A tyrosine near the C-terminal end of ribosome-binding factor A, from Bacteria candidate phyla, was the landmark of this site: two helices of a 70-residue minibinder met around its ring in the starting model. Every structure and binding effect described here came from computation, and none was measured.

Target sequence: MSTRQEKVNSLIQQLISQHLVEDKPEGITGLVTVTAVDVSGDLEHAKIFFSSLGQDPQDVLEILKKNIYEIQGVLYNKLEMKKVPRIAFISDSSGEYAEYISKVLKKLHGD

Starting binder: SKLKILMDAADDFEKAVEERDFSISDKFILSTLQLYIAVEFPEDKKASKKYKKKFKSQNKKTQKEQLAQQ

A model of the two together, with the target as the first chain:
């Protein structure tokens, strides 16, 4: 993966993560964490991996799909690129930090 | 409480980030959690202010690290 791809991955992660917390789509009731971004080599597509804490990830995925144009718009407005990658969300429950945070939040919900 | 549990988790994560070698992505996840605490519990103004400060500090640090990678 190139340095340009790595920079784009991090920028997309930062922008989408902040949007999903500050201006979350209607129906999001838990914490949605972007765990990784995988932009294609030609920068035309990006996979956005997320975990959902306190809400069913399948329900979250459907909400994200319904709001995809709004979320894509954040990238168009904030990325200073001629082409902005088209995004797709993928549920991801793996990752050391995601599992740690998920475990703590599960305790809160599951009591 | 829900807020207390989240604050404890965020503080533990922050400590781990200071002591271990976490990726840029992981550090953005920490700042995202800090922002979540600040935004989702506005009734506790003390916590909101504290974690907004933490978010800004961590996010700035992580952005600097990202820019230093070339």
């Amino acid at each position: 993966m190139s340095t340009r791809q790595e920079k784009v991955n991090s920028l997309i992660q930062q922008l989408i993560s902040q949007h999903l917390v500050e201006d979350k789509p209607e129906g999001i009731t838990g914490l949605v964490t972007v765990t990784a971004v995988d932009v294609s080599g030609d920068l035309e597509h990006a996979k956005i991996f997320f975990s959902s804490l306190g809400q069913d990830p399948q329900d979250v995925l459907e909400i994200l799909k319904k709001n995809i144009y709004e979320i894509q718009g954040v990238l168009y407005n904030k990325l200073e690129m001629k082409k902005v990658p088209r995004i797709a969300f993928i549920s991801d429950s793996s990752g050391e930090y995601a599992e740690y945070i998920s475990k703590v939040l599960k305790k809160l919900h599951g009591d | 409480s829900k807020l207390k549990i989240l604050m404890d988790a965020a503080d533990d994560f922050e400590k781990a980030v200071e002591e271990r070698d976490f990726s840029i992505s992981d550090k953005f996840i920490l700042s995202t959690l800090q922002l979540y605490i600040a935004v989702e519990f506005p009734e506790d103004k003390k916590a909101s202010k504290k974690y907004k400060k933490k978010f800004k500090s961590q996010n700035k640090k992580t952005q600097k690290e990202q820019l230093a990678q070339q």

That tyrosine was target Y97. The binder's first helix lay along the same target helix, out to V104 and L108. Its second crossed the strand carrying target L31 and T35, and its third reached target S10 and Q14. Each mutant was compared with the incumbent, the best design so far.

The first mutant combined A9K and D26R. Binder A9, in the first helix, had rested against target V104, and D26, in the second, against Y97. It scored far below the starting design, and no reliable complex emerged. A long, charged lysine may have fitted poorly beside valine, though the charge reversal at position 26 could also have been responsible.

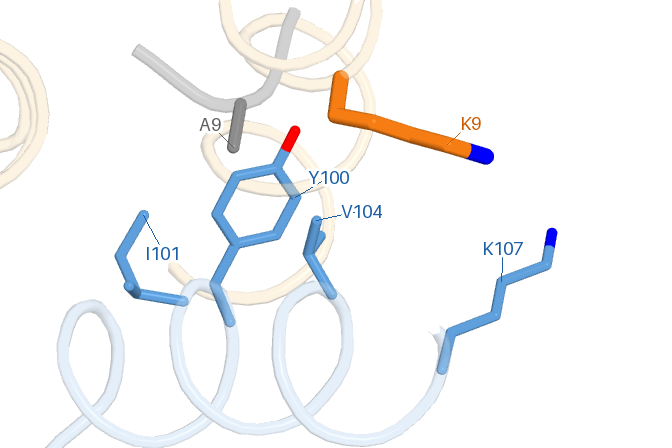
Binder A9K laid onto the earlier pose near target Y100, I101 and V104, with the old side chain gray, the new one orange and target residues blue. Dashes in these pictures mark polar contacts in a single prediction; only those that persist from model to model count as bonds in the text.

D26W and I29S both altered the second helix, where D26 had touched target Y97 and I29 had spanned T33, T35 and Y97. Predicted affinity fell sharply. The binder could not be placed with confidence, perhaps because serine was too small and polar to fill the isoleucine's space, or because tryptophan crowded its surroundings.

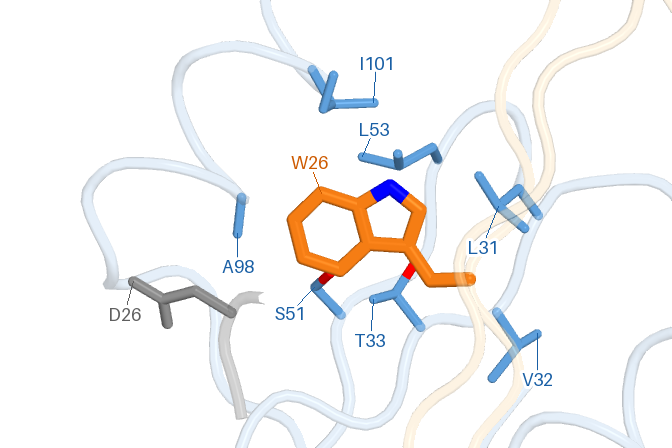
Binder D26W laid onto the earlier pose, near target L31, T33, L53, A98 and I101.

Next came K2I with F28D. Binder K2 had lain against target L108, and the F28 ring across Q13 and Q14. The result was a large predicted loss, with no dependable pose. Aspartate is costly to remove from water and lacks a broad packing face, which made F28D the likelier cause.

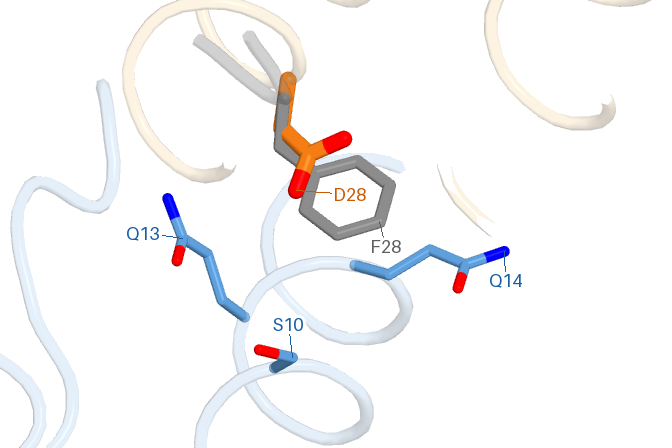
Binder F28D laid onto the earlier pose beside target S10, Q13 and Q14.

A9F and F28A added a ring at the position facing target V104 and removed the one on Q13 and Q14. This mutant scored below the incumbent. In a shifted pose, F9 reached target Y100, I101 and V104, and A28 touched T35, but binder R20 lost its salt bridge to E96 and S25 its hydrogen bonding to Q13. The new packing apparently did not repay what was given up.

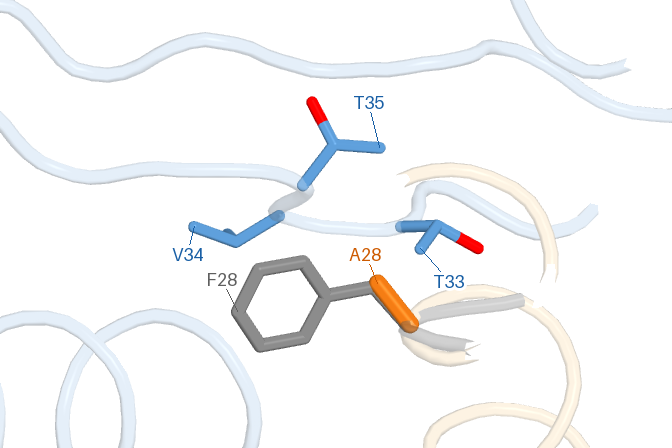
Binder F28A near target T33, V34 and T35, with the old binder laid onto the new pose.

S25H and D26Y changed neighbours in the second helix. S25 had hydrogen-bonded to target Q13 and the T35 backbone, while D26 had leaned on Y97. Predicted affinity was essentially unchanged, and the incumbent stayed. The binder shifted so that H25 met target T35, and Y26 lay against G95 and Y97 while hydrogen-bonding to the E96 backbone. These contacts may have offset the loss of the serine's bonds and of the binder's R20 salt bridge.

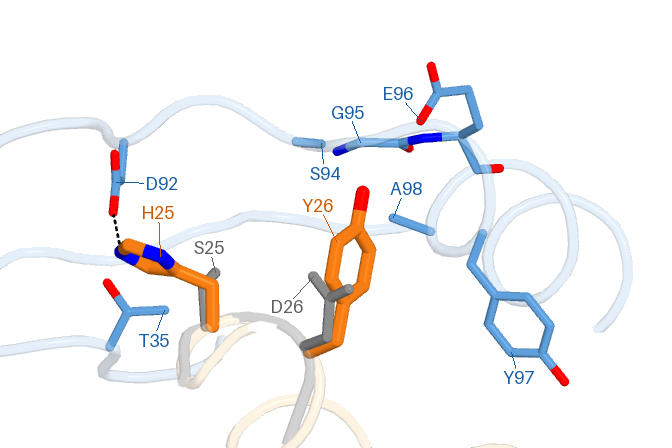
Binder S25H and D26Y near target T35, G95, E96 and Y97, with the old binder laid onto the new pose.

In F13K with Y36F, the residues replaced were a first-helix phenylalanine on target Y97 and a second-helix tyrosine on V21, G30 and L31. By the model, this mutant was much less likely to bind, and its placement was uncertain. Y36F removed only a hydroxyl, so a charge in place of the nonpolar partner of Y97 seemed the greater disturbance, although neither mutation was tested alone.

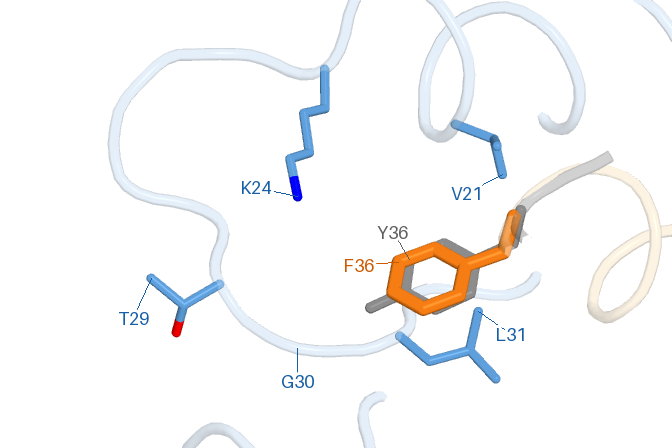
Binder Y36F among target V21, K24, G30 and L31.

F13P replaced the same partner of target Y97, while T32Y enlarged a second-helix residue that had touched S17. A large predicted loss followed, without a trustworthy complex. Proline lacks the backbone hydrogen a helix needs and probably distorted the first helix; tyrosine may also have been too bulky at position 32.

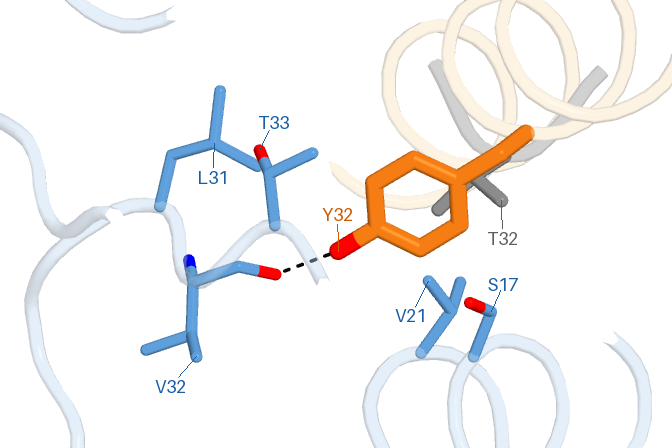
Binder T32Y near target S17, V21, L31 and T33.

F28S and L33S put serines where the binder had covered target Q13 and Q14 and just grazed L31, respectively. The mutant scored far below the incumbent and gave no clear binding mode. Serine offers little hydrophobic surface and is a poor helix former, so both the interface and the second helix may have suffered.

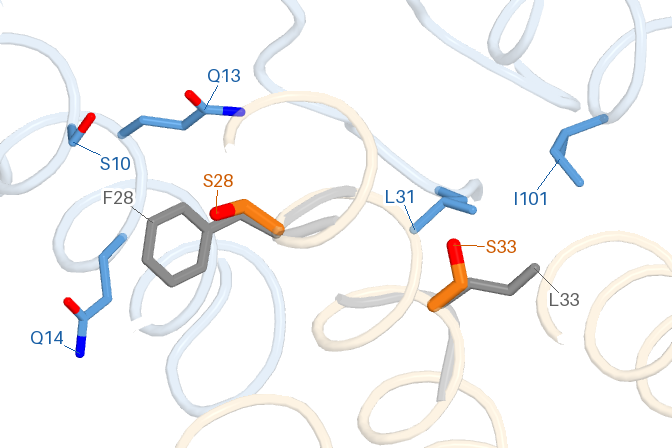
Binder F28S and L33S laid onto the earlier pose, with target Q13, Q14, L31 and I101.

F13E was paired with L35A. Binder F13 had met target Y97, and L35 had sat against Q18, V21 and E22. Predicted affinity dropped steeply. There was no reliable pose to inspect, but both mutations removed nonpolar bulk, plausibly loosening two separate parts of the interface at once.

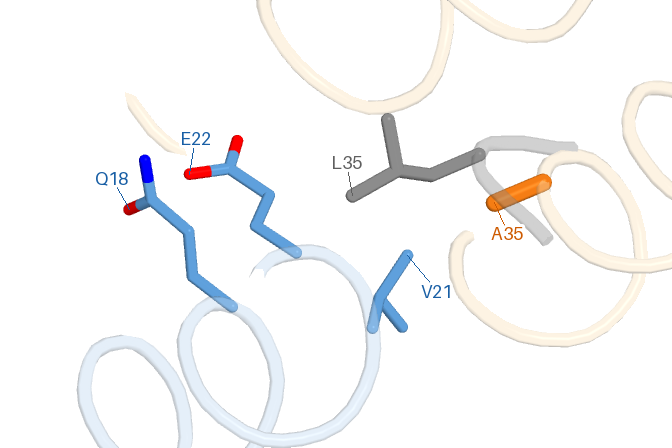
Binder L35A opposite target Q18, V21 and E22.

L6K changed a first-helix leucine with no consistent target contact, and I29H the isoleucine lying on target T33, T35 and Y97. Together they made binding far less likely, by the model, and left the pose unresolved. A flat, polar imidazole was probably a poor substitute for a branched hydrocarbon, though lysine may have contributed.

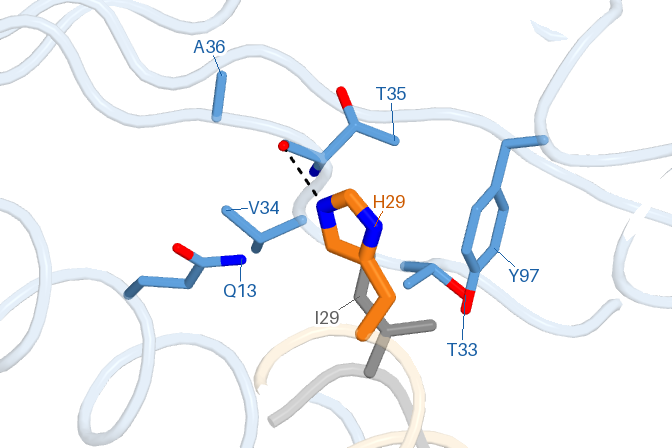
Binder I29H among target Q13, T33, T35 and Y97.

K2V and I29N altered the binder's contact with target L108 and, again, its bridge from T33 and T35 to Y97. This mutant scored below the incumbent, with no convincing placement. Serine, histidine and asparagine had now all appeared at position 29 in losing mutants, suggesting a need for hydrophobic packing there, although each had a companion mutation.

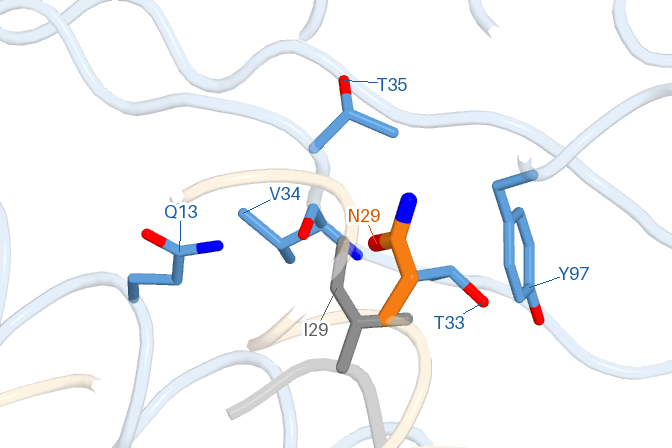
Binder I29N among target Q13, T33, T35 and Y97.

F13L and Q63M replaced the ring on target Y97 and a third-helix glutamine that had hydrogen-bonded to Q14. Predicted affinity rose, and both mutations passed into the new incumbent. L13 kept the contact with Y97, and M63 lay against target L11 and Q14. Binder L6 and F22 gained contacts with L108 and Y97, respectively, while the R20 salt bridge was lost. Position 13 thus seemed to need nonpolar surface more than aromaticity, but the gain could have come from either mutation.

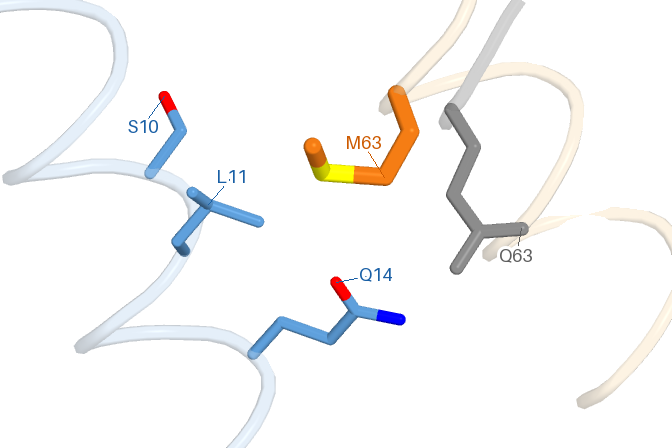
Binder Q63M beside target S10, L11 and Q14.

On that background, L6W and F28N replaced the leucine now touching target L108 and the ring covering S10, Q13 and Q14. The predicted loss was large. N28 hydrogen-bonded to Q13, but the pose moved, W6 found no stable partner, and binder K2 and I5 came away from L108. Tryptophan may have dislodged that end of the first helix, and a hydrogen bond may have been a poor trade for the ring.

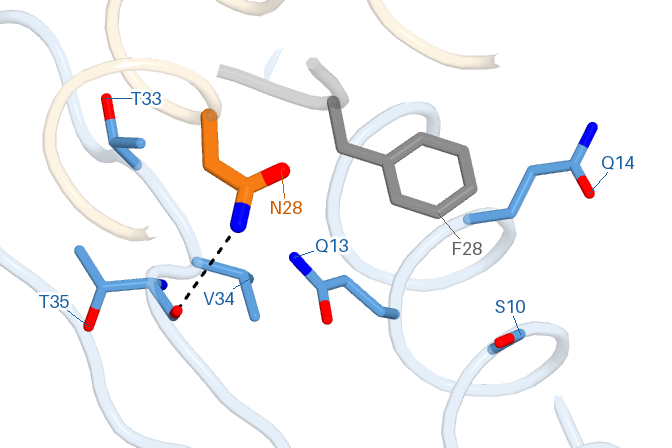
Binder F28N near target S10, Q13, Q14 and T35.

F22L and F55T removed two rings, one in the binder loop against target Y97 and one in the third helix against Q18. The mutant scored above the incumbent and replaced it. L22 still touched Y97, whereas T55 made no lasting contact. Binder A9 and D12 engaged target Y100, the latter by a hydrogen bond, and R20 regained E96, although binder E40 lost its salt bridge to K24. The smaller loop residue possibly let the first helix settle better, but its effect was not isolated.

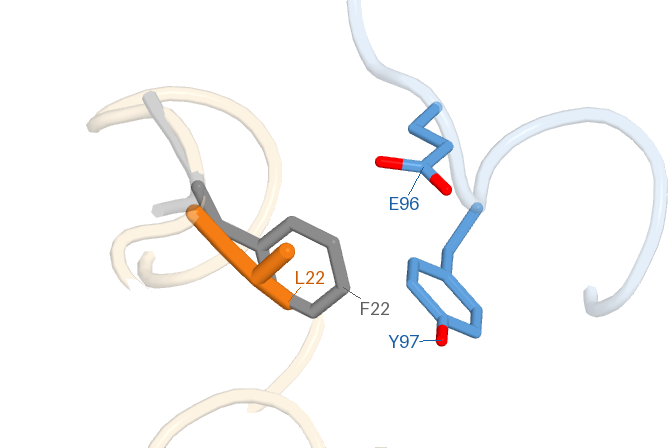
Binder F22L near target E96 and Y97, with the old binder laid onto the new pose.

L13D and F28N followed, at positions then facing target Y97 and the Q13 and T35 pair, respectively. Predicted affinity fell a long way, and no dependable complex was found. Both swapped hydrophobic side chains for short polar ones, in keeping with the earlier losses when either position turned polar.

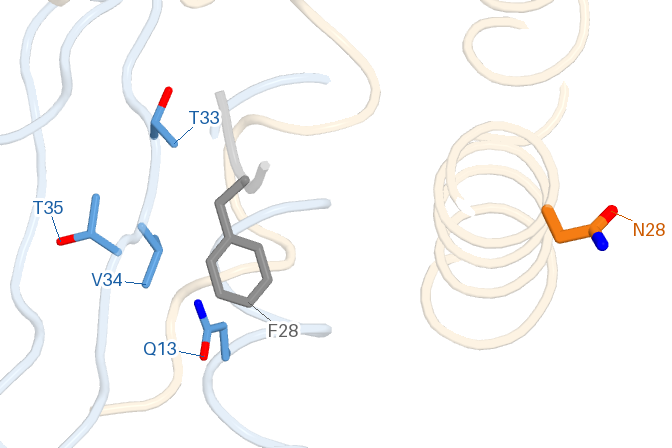
Binder F28N laid onto the earlier pose, with target Q13, T33, V34 and T35.

D12W and T32F enlarged the aspartate bonded to target Y100 and the threonine now resting on L31 and T33. This mutant scored far below the incumbent. W12 touched target Y97 and Y100, and F32 spread over S17, L31, T33 and V34. However, the hydrogen bond disappeared, and binder A9, I29 and Y36 lost contact with Y100, T33 and V21, respectively. The large rings may have won their contacts by propping neighbouring residues away.

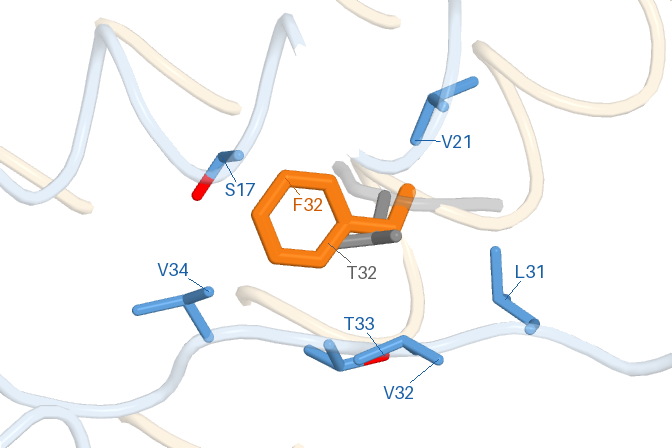
Binder T32F among target S17, V21, L31, T33 and V34.

E43G, in a binder loop, came with T55F, which restored the third-helix phenylalanine. Neither outgoing residue had held a steady contact with the target. The pair brought a predicted gain and was carried forward. F55 met target Q18 again, as did binder L35, and binder L33 reached I101. The restored packing may have helped, and so may glycine's freedom in a turn; G43 had no regular target partner, so contacts could not explain any part it played.

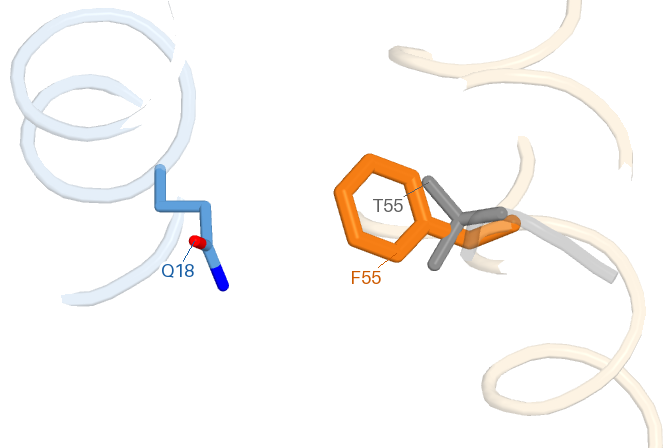
Binder T55F beside target Q18.

F55T and Q70W took the ring off target Q18 again and enlarged the binder's terminal residue, which had only brushed M1 and E6. By the model, binding became much less likely. T55 lost Q18, W70 lay against target R4 and K7, binder M63 left S10 and Q13, and I29 left I101. Since F55T had earlier been part of a gain, tryptophan drawing the third helix out of position was a plausible cause, though the backgrounds differed.

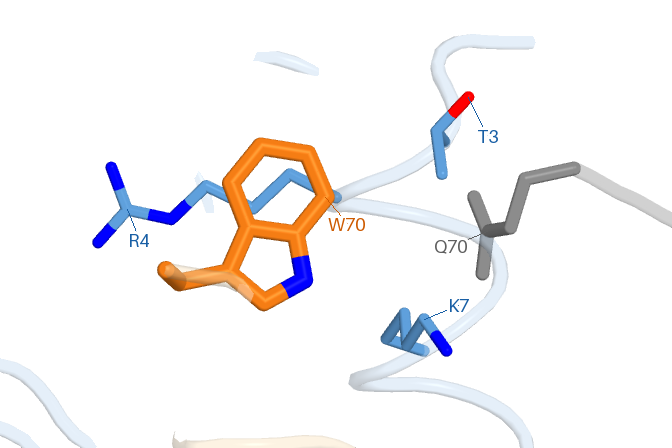
Binder Q70W near target T3, R4 and K7, with the old binder laid onto the new pose.

The best design overall carried F13L, F22L, E43G and Q63M, with F55 as at the start. It scored far above the starting binder, and its interface was predicted with confidence.

Final binder: SKLKILMDAADDLEKAVEERDLSISDKFILSTLQLYIAVEFPGDKKASKKYKKKFKSQNKKTMKEQLAQQ

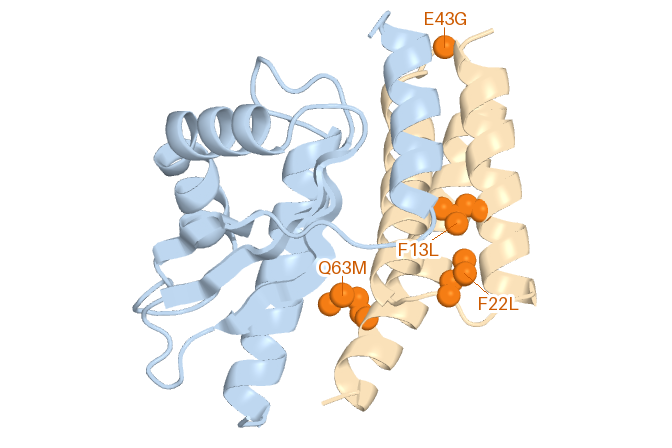
The whole final complex, with the target pale blue, the binder pale orange and side chains that differ from the start as orange spheres.

The predictions favored a binder that surrounded target Y97 with moderately sized nonpolar side chains, namely L13, A16 and L22. Polar contacts edged that patch: binder R20 paired with target E96, D12 hydrogen-bonded to Y100, S25 to S94, and D26 to the backbone of E96 and Y97. Farther along, a small A9 fitted against target Y100 and V104, while binder K2, I5 and L6 covered L108.

On the second helix, the favored residues were an aromatic F28 against target Q13 and T35, a branched hydrophobic I29 against L53, A98 and I101, and a compact T32 on L31 and T33. Binder L33, L35, Y36 and F55 extended the packing over target L31, V21 and Q18, and M63 lay on S10 and Q13. Because mutations came in pairs, these preferences remained inferences. The predictions weighed against charge or proline at binder position 13, small or polar residues at 28, polar residues at 29, and large rings at 6, 12, 32 and 70, even where such a ring made new contacts of its own.